Side-chain substitutions in a nanobody against an FeS cluster biogenesis protein

The target is an FeS cluster biogenesis domain-containing protein from Paenibacillus.

Target sequence: MQITYTEAAQTEISKVIGEHQAELKLVFDAEGCGCSVSGVPTLWVVNERHPEDLTADSEPRDTLYEKKHEVFFDDLMNIDWNPAKRAFSLTSSGQIFNNMMSLIDKRT

Starting nanobody, numbered sequentially along the chain: EVQLLESGGGEVQPGGSLRLSCAASGFTVGSRWMSWYRQAPGKQREWVSEIFANGNTGYAESVKGRFTISRDNAKNTLYLQMSSLRAEDTAVYYCAKFDIHGSDGTADHWGQGTLVTVKP

Predicted structure:
Amino acid sequence: MQITYTEAAQTEISKVIGEHQAELKLVFDAEGCGCSVSGVPTLWVVNERHPEDLTADSEPRDTLYEKKHEVFFDDLMNIDWNPAKRAFSLTSSGQIFNNMMSLIDKRT
Amino acid sequence: EVQLLESGGGEVQPGGSLRLSCAASGFTVGSRWMSWYRQAPGKQREWVSEIFANGNTGYAESVKGRFTISRDNAKNTLYLQMSSLRAEDTAVYYCAKFDIHGSDGTADHWGQGTLVTVKP
Repeated sequence: MQITYTEAAQTEISKVIGEHQAELKLVFDAEGCGCSVSGVPTLWVVNERHPEDLTADSEPRDTLYEKKHEVFFDDLMNIDWNPAKRAFSLTSSGQIFNNMMSLIDKRT
Repeated sequence: EVQLLESGGGEVQPGGSLRLSCAASGFTVGSRWMSWYRQAPGKQREWVSEIFANGNTGYAESVKGRFTISRDNAKNTLYLQMSSLRAEDTAVYYCAKFDIHGSDGTADHWGQGTLVTVKP
């Protein structure tokens, strides 16, 4: 799995992360959407990597994900920030996974 | 767990200054997106100022140049320095903590507020 962050997305993520220790994790979050289905793609900031997390190639840092969520994503994805919507988007060449995606700071 | 306690409100004449404080516990102020909001009687709560974890700041147009947001990580406290106060600044001021970027500005935690009254 490979994820490209646009410069706009990197800027907005850095506002949340700051100078503290952080890992980015792509999740399929049932609570984030309130939908009747199994959830929506969401980006988390977390303190630590779990042993079962997999690593997607991305810059400037790797993106963690869980193997059970891999089936919902593509091998090549793009994360962008839409300033008009004030939201991130997760897309691939043939699909929009979430065009109103949130970044949630889960660090304790 | 997470608590936010505002203080420093009071009565002031037009053109006066006040510094509001928001003492935080349960998290580190410098690691989070923090904001000040205010609510005048009979009006909706409105955004005043913000400071992101990376230190970038933002201000509502109505307060730009008059208000300054800051923080002191050693005291775990958020500040709002208000100067050139006007009658329209009369409101209860709240500090707020945000964990979600990409929302309509709904905070995860709010303080109880501190009243600022600018007497004409």

All structures and outcomes here come from computation, not from experiment.

1. The first step makes A53K, G102P and S103N in the starting binder. Ala53 shares a backbone hydrogen bond with target Lys15, while Gly102 and Ser103 graze the target around Arg86. It seems that the trio is unfavorable to predicted binding, so the start remains the running best. The variant has no reliable modelled position, and no one substitution can be blamed.

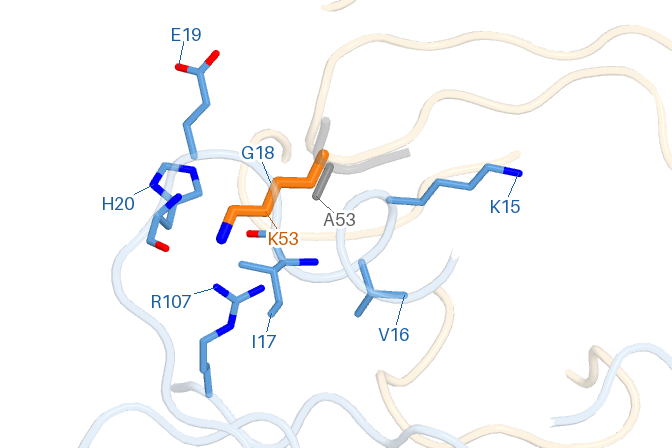
A53K overlaid on the earlier pose near target Lys15 and Val16, with the old side chain gray, the new one orange and target residues blue. Throughout, dashed lines are the polar contacts of just the one model drawn; only those that persist from model to model count as bonds in the text.

2. N54Y replaces a CDR2 asparagine that rests against target Ser14 and Lys15 and bonds to the Lys15 backbone. Introduce it and what you get is a decline in predicted binding. No clear binding mode emerges; perhaps the ring is too bulky so close to the target helix.

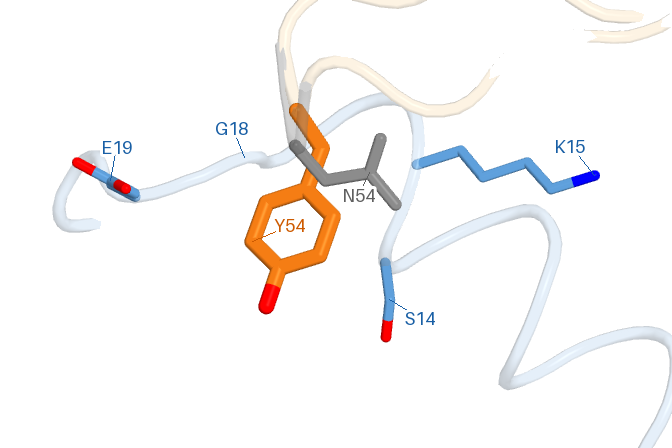
N54Y beside target Ser14 and Lys15.

3. R32G, D99R and G102I alter the lightly touching Gly102 and both partners of target Asp105: binder Arg32 forms a salt bridge with it, and Asp99 a backbone hydrogen bond. With these, the binder is predicted to bind less tightly. Its placement is uncertain, but glycine cannot keep the salt bridge, which may contribute.

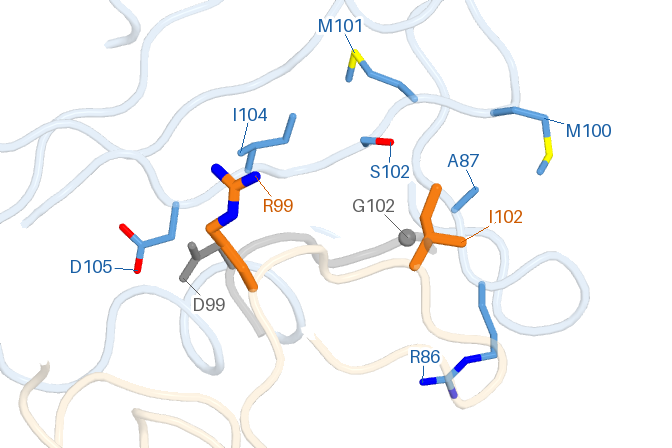
G102I and D99R with target Arg86, Ser102 and Asp105.

4. D99Y alone changes the CDR3 residue whose backbone pairs with target Asp105. It seems that this substitution, placed in the running best, is unfavorable to computed binding. No dependable complex results. Tyrosine has the same backbone groups, so added bulk or lost charge is the likelier cause.

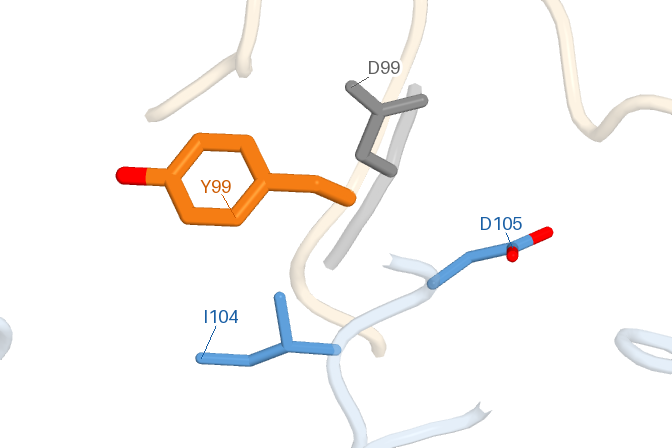
D99Y beside target Ile104 and Asp105.

5. S31D, R32H and D99L change Ser31, which lies against target His20, and both partners of target Asp105. Introduce them and predicted binding declines. The model cannot place this variant with confidence, though a lost salt bridge is again plausible, histidine being shorter than arginine and mostly neutral.

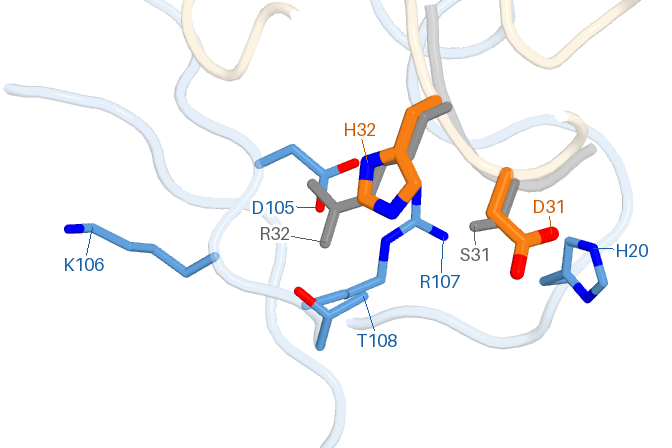
S31D and R32H near target His20, Asp105 and Arg107.

6. G30N, F52D and H101Q span all three binding loops. Gly30 brushes target His20, and Phe52 leans on target Lys15. His101 nestles against target Val16, Trp81 and Phe88, hydrogen bonding to Glu12 and the Leu103 backbone. With these substitutions, the modelled binder appears to hold less tightly. Its contacts are unresolved, but removing two rings may cost packing.

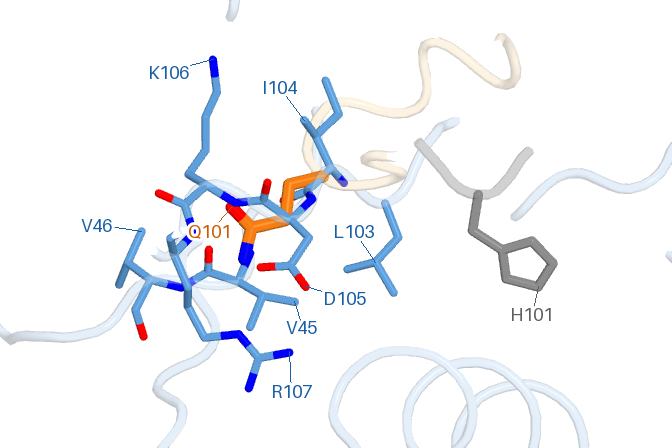
H101Q overlaid on the earlier pose, with target Leu103, Ile104 and Asp105.

7. S31Y, R32N and S103D replace residues that meet target His20, Asp105 and, faintly, Arg86, respectively. The set seems unfavorable to predicted binding, and the start is still the running best. Without a trustworthy structure, the loss of binder Arg32 is only a suspect.

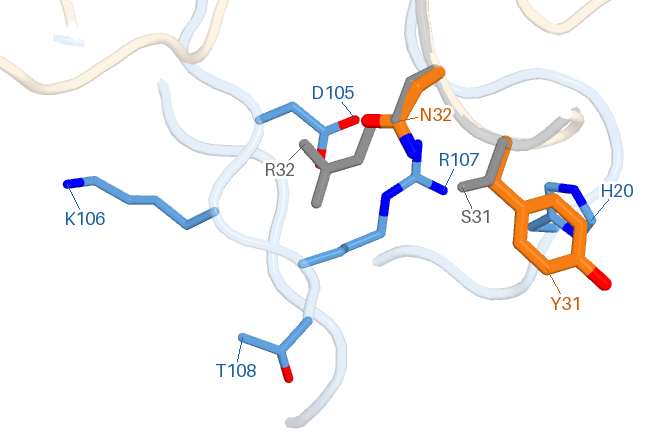
R32N and S31Y overlaid on the earlier pose near target His20 and Asp105.

8. S103P replaces the CDR3 serine that only skims target Arg86. Introduce it and what you get is a large improvement in predicted binding, so it is carried forward. Pro103 sits against target Ala87 and Met100, while binder Asn54 exchanges its contacts with target Lys15 for a hydrogen bond to Ser14. The proline ring probably helps by covering a nonpolar patch and stiffening the loop.

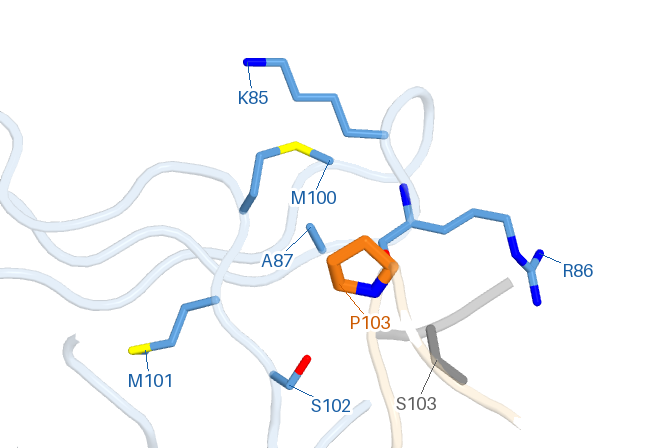
S103P with target Arg86, Ala87 and Met100.

9. G102N adds a side chain where the binder lightly meets target Arg86, Met101 and Ser102. With it, the binder is predicted to bind far less tightly, and no convincing complex forms. The loop may need glycine's small size or backbone freedom, consistent with the declines when proline and isoleucine appear here in steps 1 and 3.

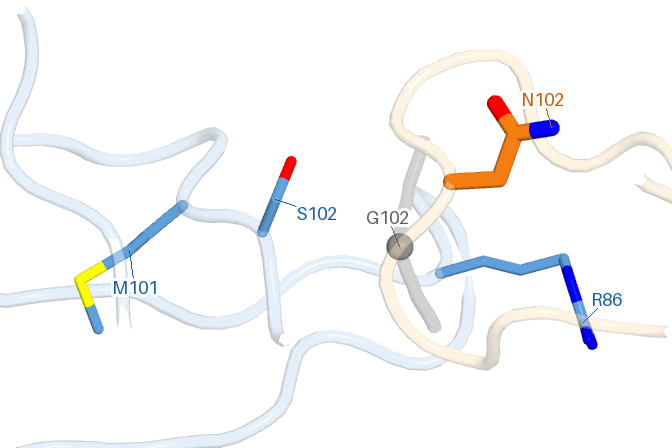
G102N among target Arg86, Met101 and Ser102.

10. W33P, H101R and P103I remove a tryptophan grazing target Lys15, the histidine beside target Trp81 and the proline on target Ala87 and Met100. Together they seem strongly unfavorable to predicted binding. The new contacts cannot be assigned; losing Pro103 or distorting CDR1 with a proline could each contribute.

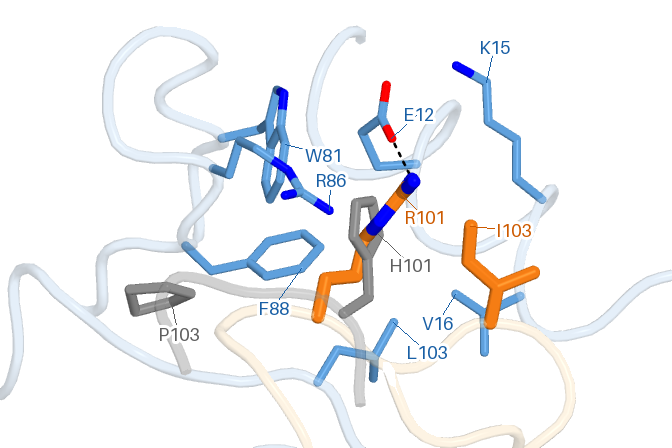
H101R and P103I with target Glu12, Trp81, Arg86 and Phe88.

11. D99E, I100T and H101Y change the CDR3 stretch that runs along target Leu103 to Asp105, with Ile100 against target Ile104 and His101 in the pocket by target Trp81. Introduce them and predicted binding improves, giving a new running best. All three keep their predecessors' contacts, and Tyr101 adds a hydrogen bond to target Lys15. Binder Asn54 regains its Lys15 contacts and gives up its bond to target Ser14. Tyrosine may suit a nonpolar pocket with a polar rim, although its effect is not isolated.

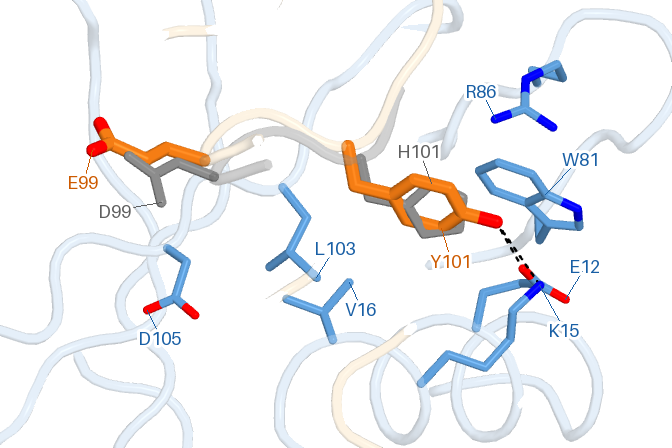
H101Y and D99E with target Glu12, Lys15, Trp81 and Asp105.

12. S31D, E99L and T100I alter the residues touching target His20, Asp105 and Ile104, respectively. With them, the modelled binder appears to bind less tightly. Those contacts persist and Asp31 adds a hydrogen bond to His20, but binder Tyr101 loses its bond to target Lys15. This exchange does not clearly explain the decline; positions 99 and 100 may prefer polar side chains.

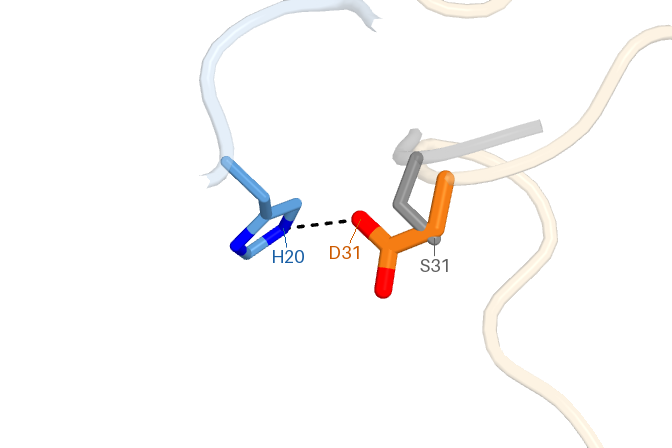
S31D beside target His20.

13. S31T, R32E and Y101W change the serine on target His20, the arginine bridging to target Asp105 and the pocket tyrosine. Placed in the running best, they seem highly unfavorable to computed binding. No firm pose is found. Glu32 might repel Asp105, and tryptophan might overfill the pocket.

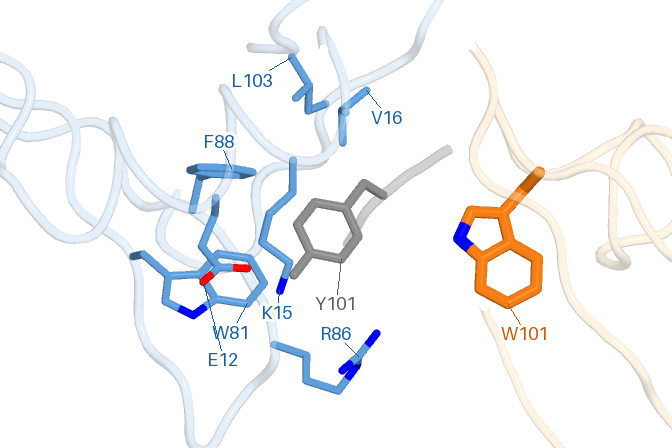
Y101W overlaid on the earlier pose among target Glu12, Val16, Trp81 and Phe88.

14. F52R replaces the ring lying against target Lys15. Introduce it and what you get is a steep decline in predicted binding. The geometry is uncertain, but phenylalanine probably suits the lysine's hydrocarbon stem, whereas arginine would bring two positive charges together.

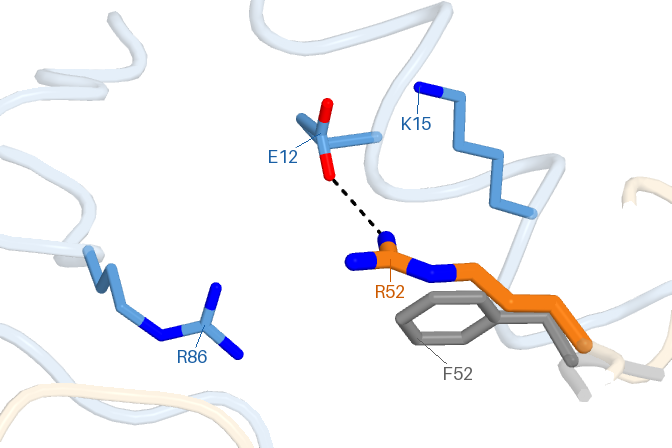
F52R near target Glu12, Lys15 and Arg86.

15. N56D, E99D and T106E come next. Asn56 grazes target Lys15, Glu99 pairs with the backbone of target Asp105, and Thr106 makes no lasting contact. With these substitutions, the binder is predicted to bind more tightly, and all three are kept. None adds a contact; binder Tyr101 even loses its bond to Lys15, and Arg32 its packing against target Arg107. The contacts do not explain the gain, though extra negative charge might help at longer range.

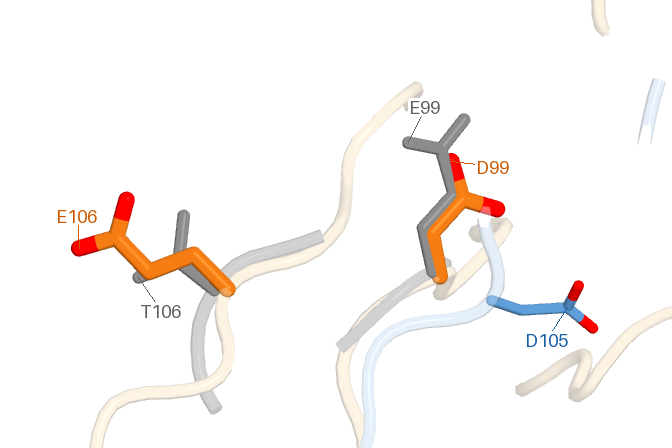
E99D and T106E, shown with target Asp105.

16. R32G, D99P and Y101W replace both partners of target Asp105 and the pocket tyrosine. It seems that the combination is very unfavorable to predicted binding. Although no reliable structure is available, glycine cannot form the salt bridge, proline lacks the amide hydrogen used in strand pairing, and tryptophan may again be too large.

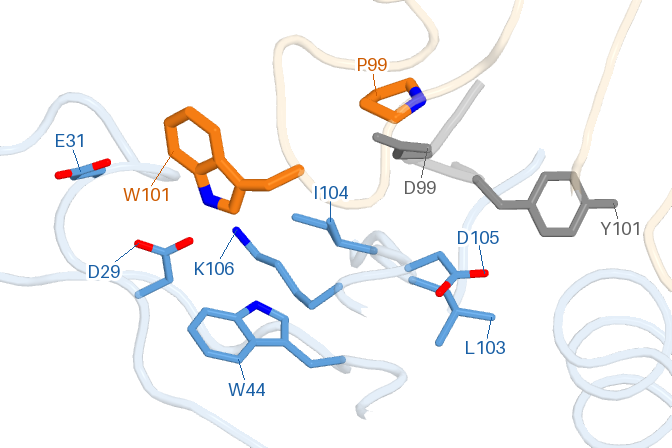
Y101W and D99P overlaid on the earlier pose, with target Leu103, Ile104 and Asp105.

17. S31Y, R32H and T100I change the residues contacting target His20, Asp105 and Ile104, respectively. Introduce them and computed binding declines. Tyr31 and Ile100 keep their packing partners, but His32 scarcely reaches the target, losing the salt bridge and arginine's hydrogen bond to the backbone of target Arg107. Those losses are the likeliest cause, though the other substitutions may share in it.

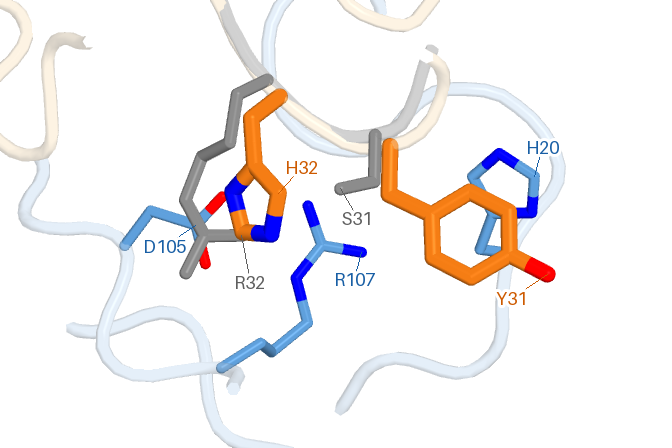
S31Y and R32H near target His20, Asp105 and Arg107.

18. Y101I alone replaces the ring that touches target Glu12, Val16, Trp81 and Phe88. With it, the modelled binder appears to bind much less tightly. Ile101 keeps Val16, Trp81 and the backbone bond to target Leu103, but loses Phe88 and all contact with Glu12, including the hydrogen bond. Binder Asn54 also slips off target Ser14. The pocket seems to need reach and a polar tip as well as nonpolar surface.

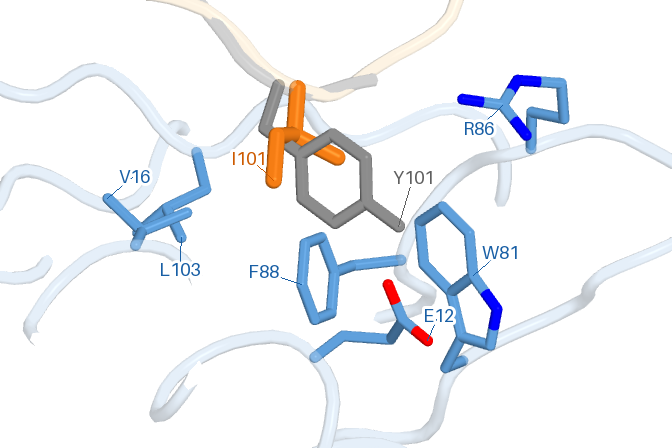
Y101I among target Glu12, Val16, Trp81 and Phe88.

19. S31N, E50D and Y101R change the serine on target His20, a glutamate grazing target Arg86 and the pocket tyrosine. They seem unfavorable to predicted binding. Asn31 adds a hydrogen bond to His20, and Asp50 has no stable contact. Arg101 keeps the nonpolar contacts and forms a salt bridge with target Glu12, but lies near target Lys15. That repulsion may offset the gains, as may binder Asn54 losing its backbone bond to Lys15 and Arg32 its packing against target Asp105.

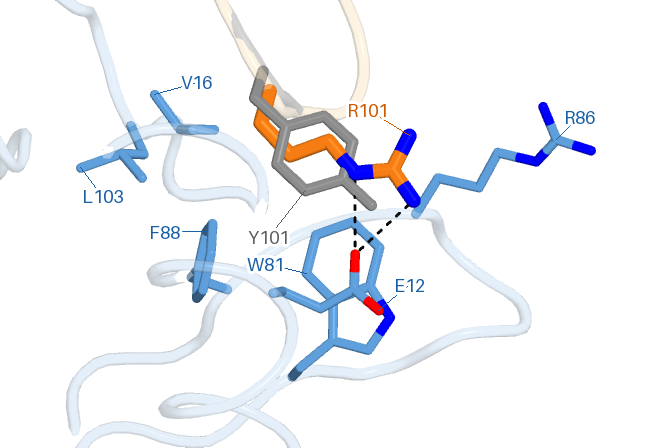
Y101R among target Glu12, Val16, Trp81 and Phe88.

The best design overall comes from step 15. It carries N56D, I100T, H101Y, S103P and T106E, has a confidently modelled interface, and is predicted to bind far better than the start.

Final sequence: EVQLLESGGGEVQPGGSLRLSCAASGFTVGSRWMSWYRQAPGKQREWVSEIFANGDTGYAESVKGRFTISRDNAKNTLYLQMSSLRAEDTAVYYCAKFDTYGPDGEADHWGQGTLVTVKP

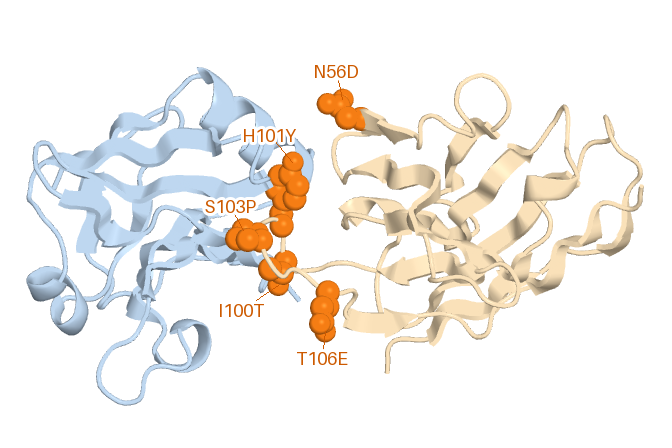
The whole final complex, with the target pale blue, the binder pale orange and side chains that differ from the start as orange spheres.

The predictions favor a binder whose CDR3 pairs with target Asp105 and Leu103 through the backbone of positions 99 and 101. At 101 they favor a single ring with a polar group, such as tyrosine, which reaches target Val16, Trp81 and Phe88 while bonding to Glu12. Glycine is preferred at 102 and proline at 103, where it covers target Ala87 and Met100 and gives the only gain traceable to one substitution. Acidic residues at 56, 99 and 106 and threonine at 100 are supported mainly as parts of combinations.

In the other loops, the predictions favor Arg32 opposite target Asp105, Phe52 against target Lys15, and compact Ala53 and Asn54 bonding to that lysine's backbone. Ser31 suffices against target His20. They disfavor tyrosine at binder positions 54 and 99, arginine at 52, isoleucine at 101 and asparagine at 102. Less certainly, because these changes never appear alone, they also disfavor replacing Arg32 or putting tryptophan at 101.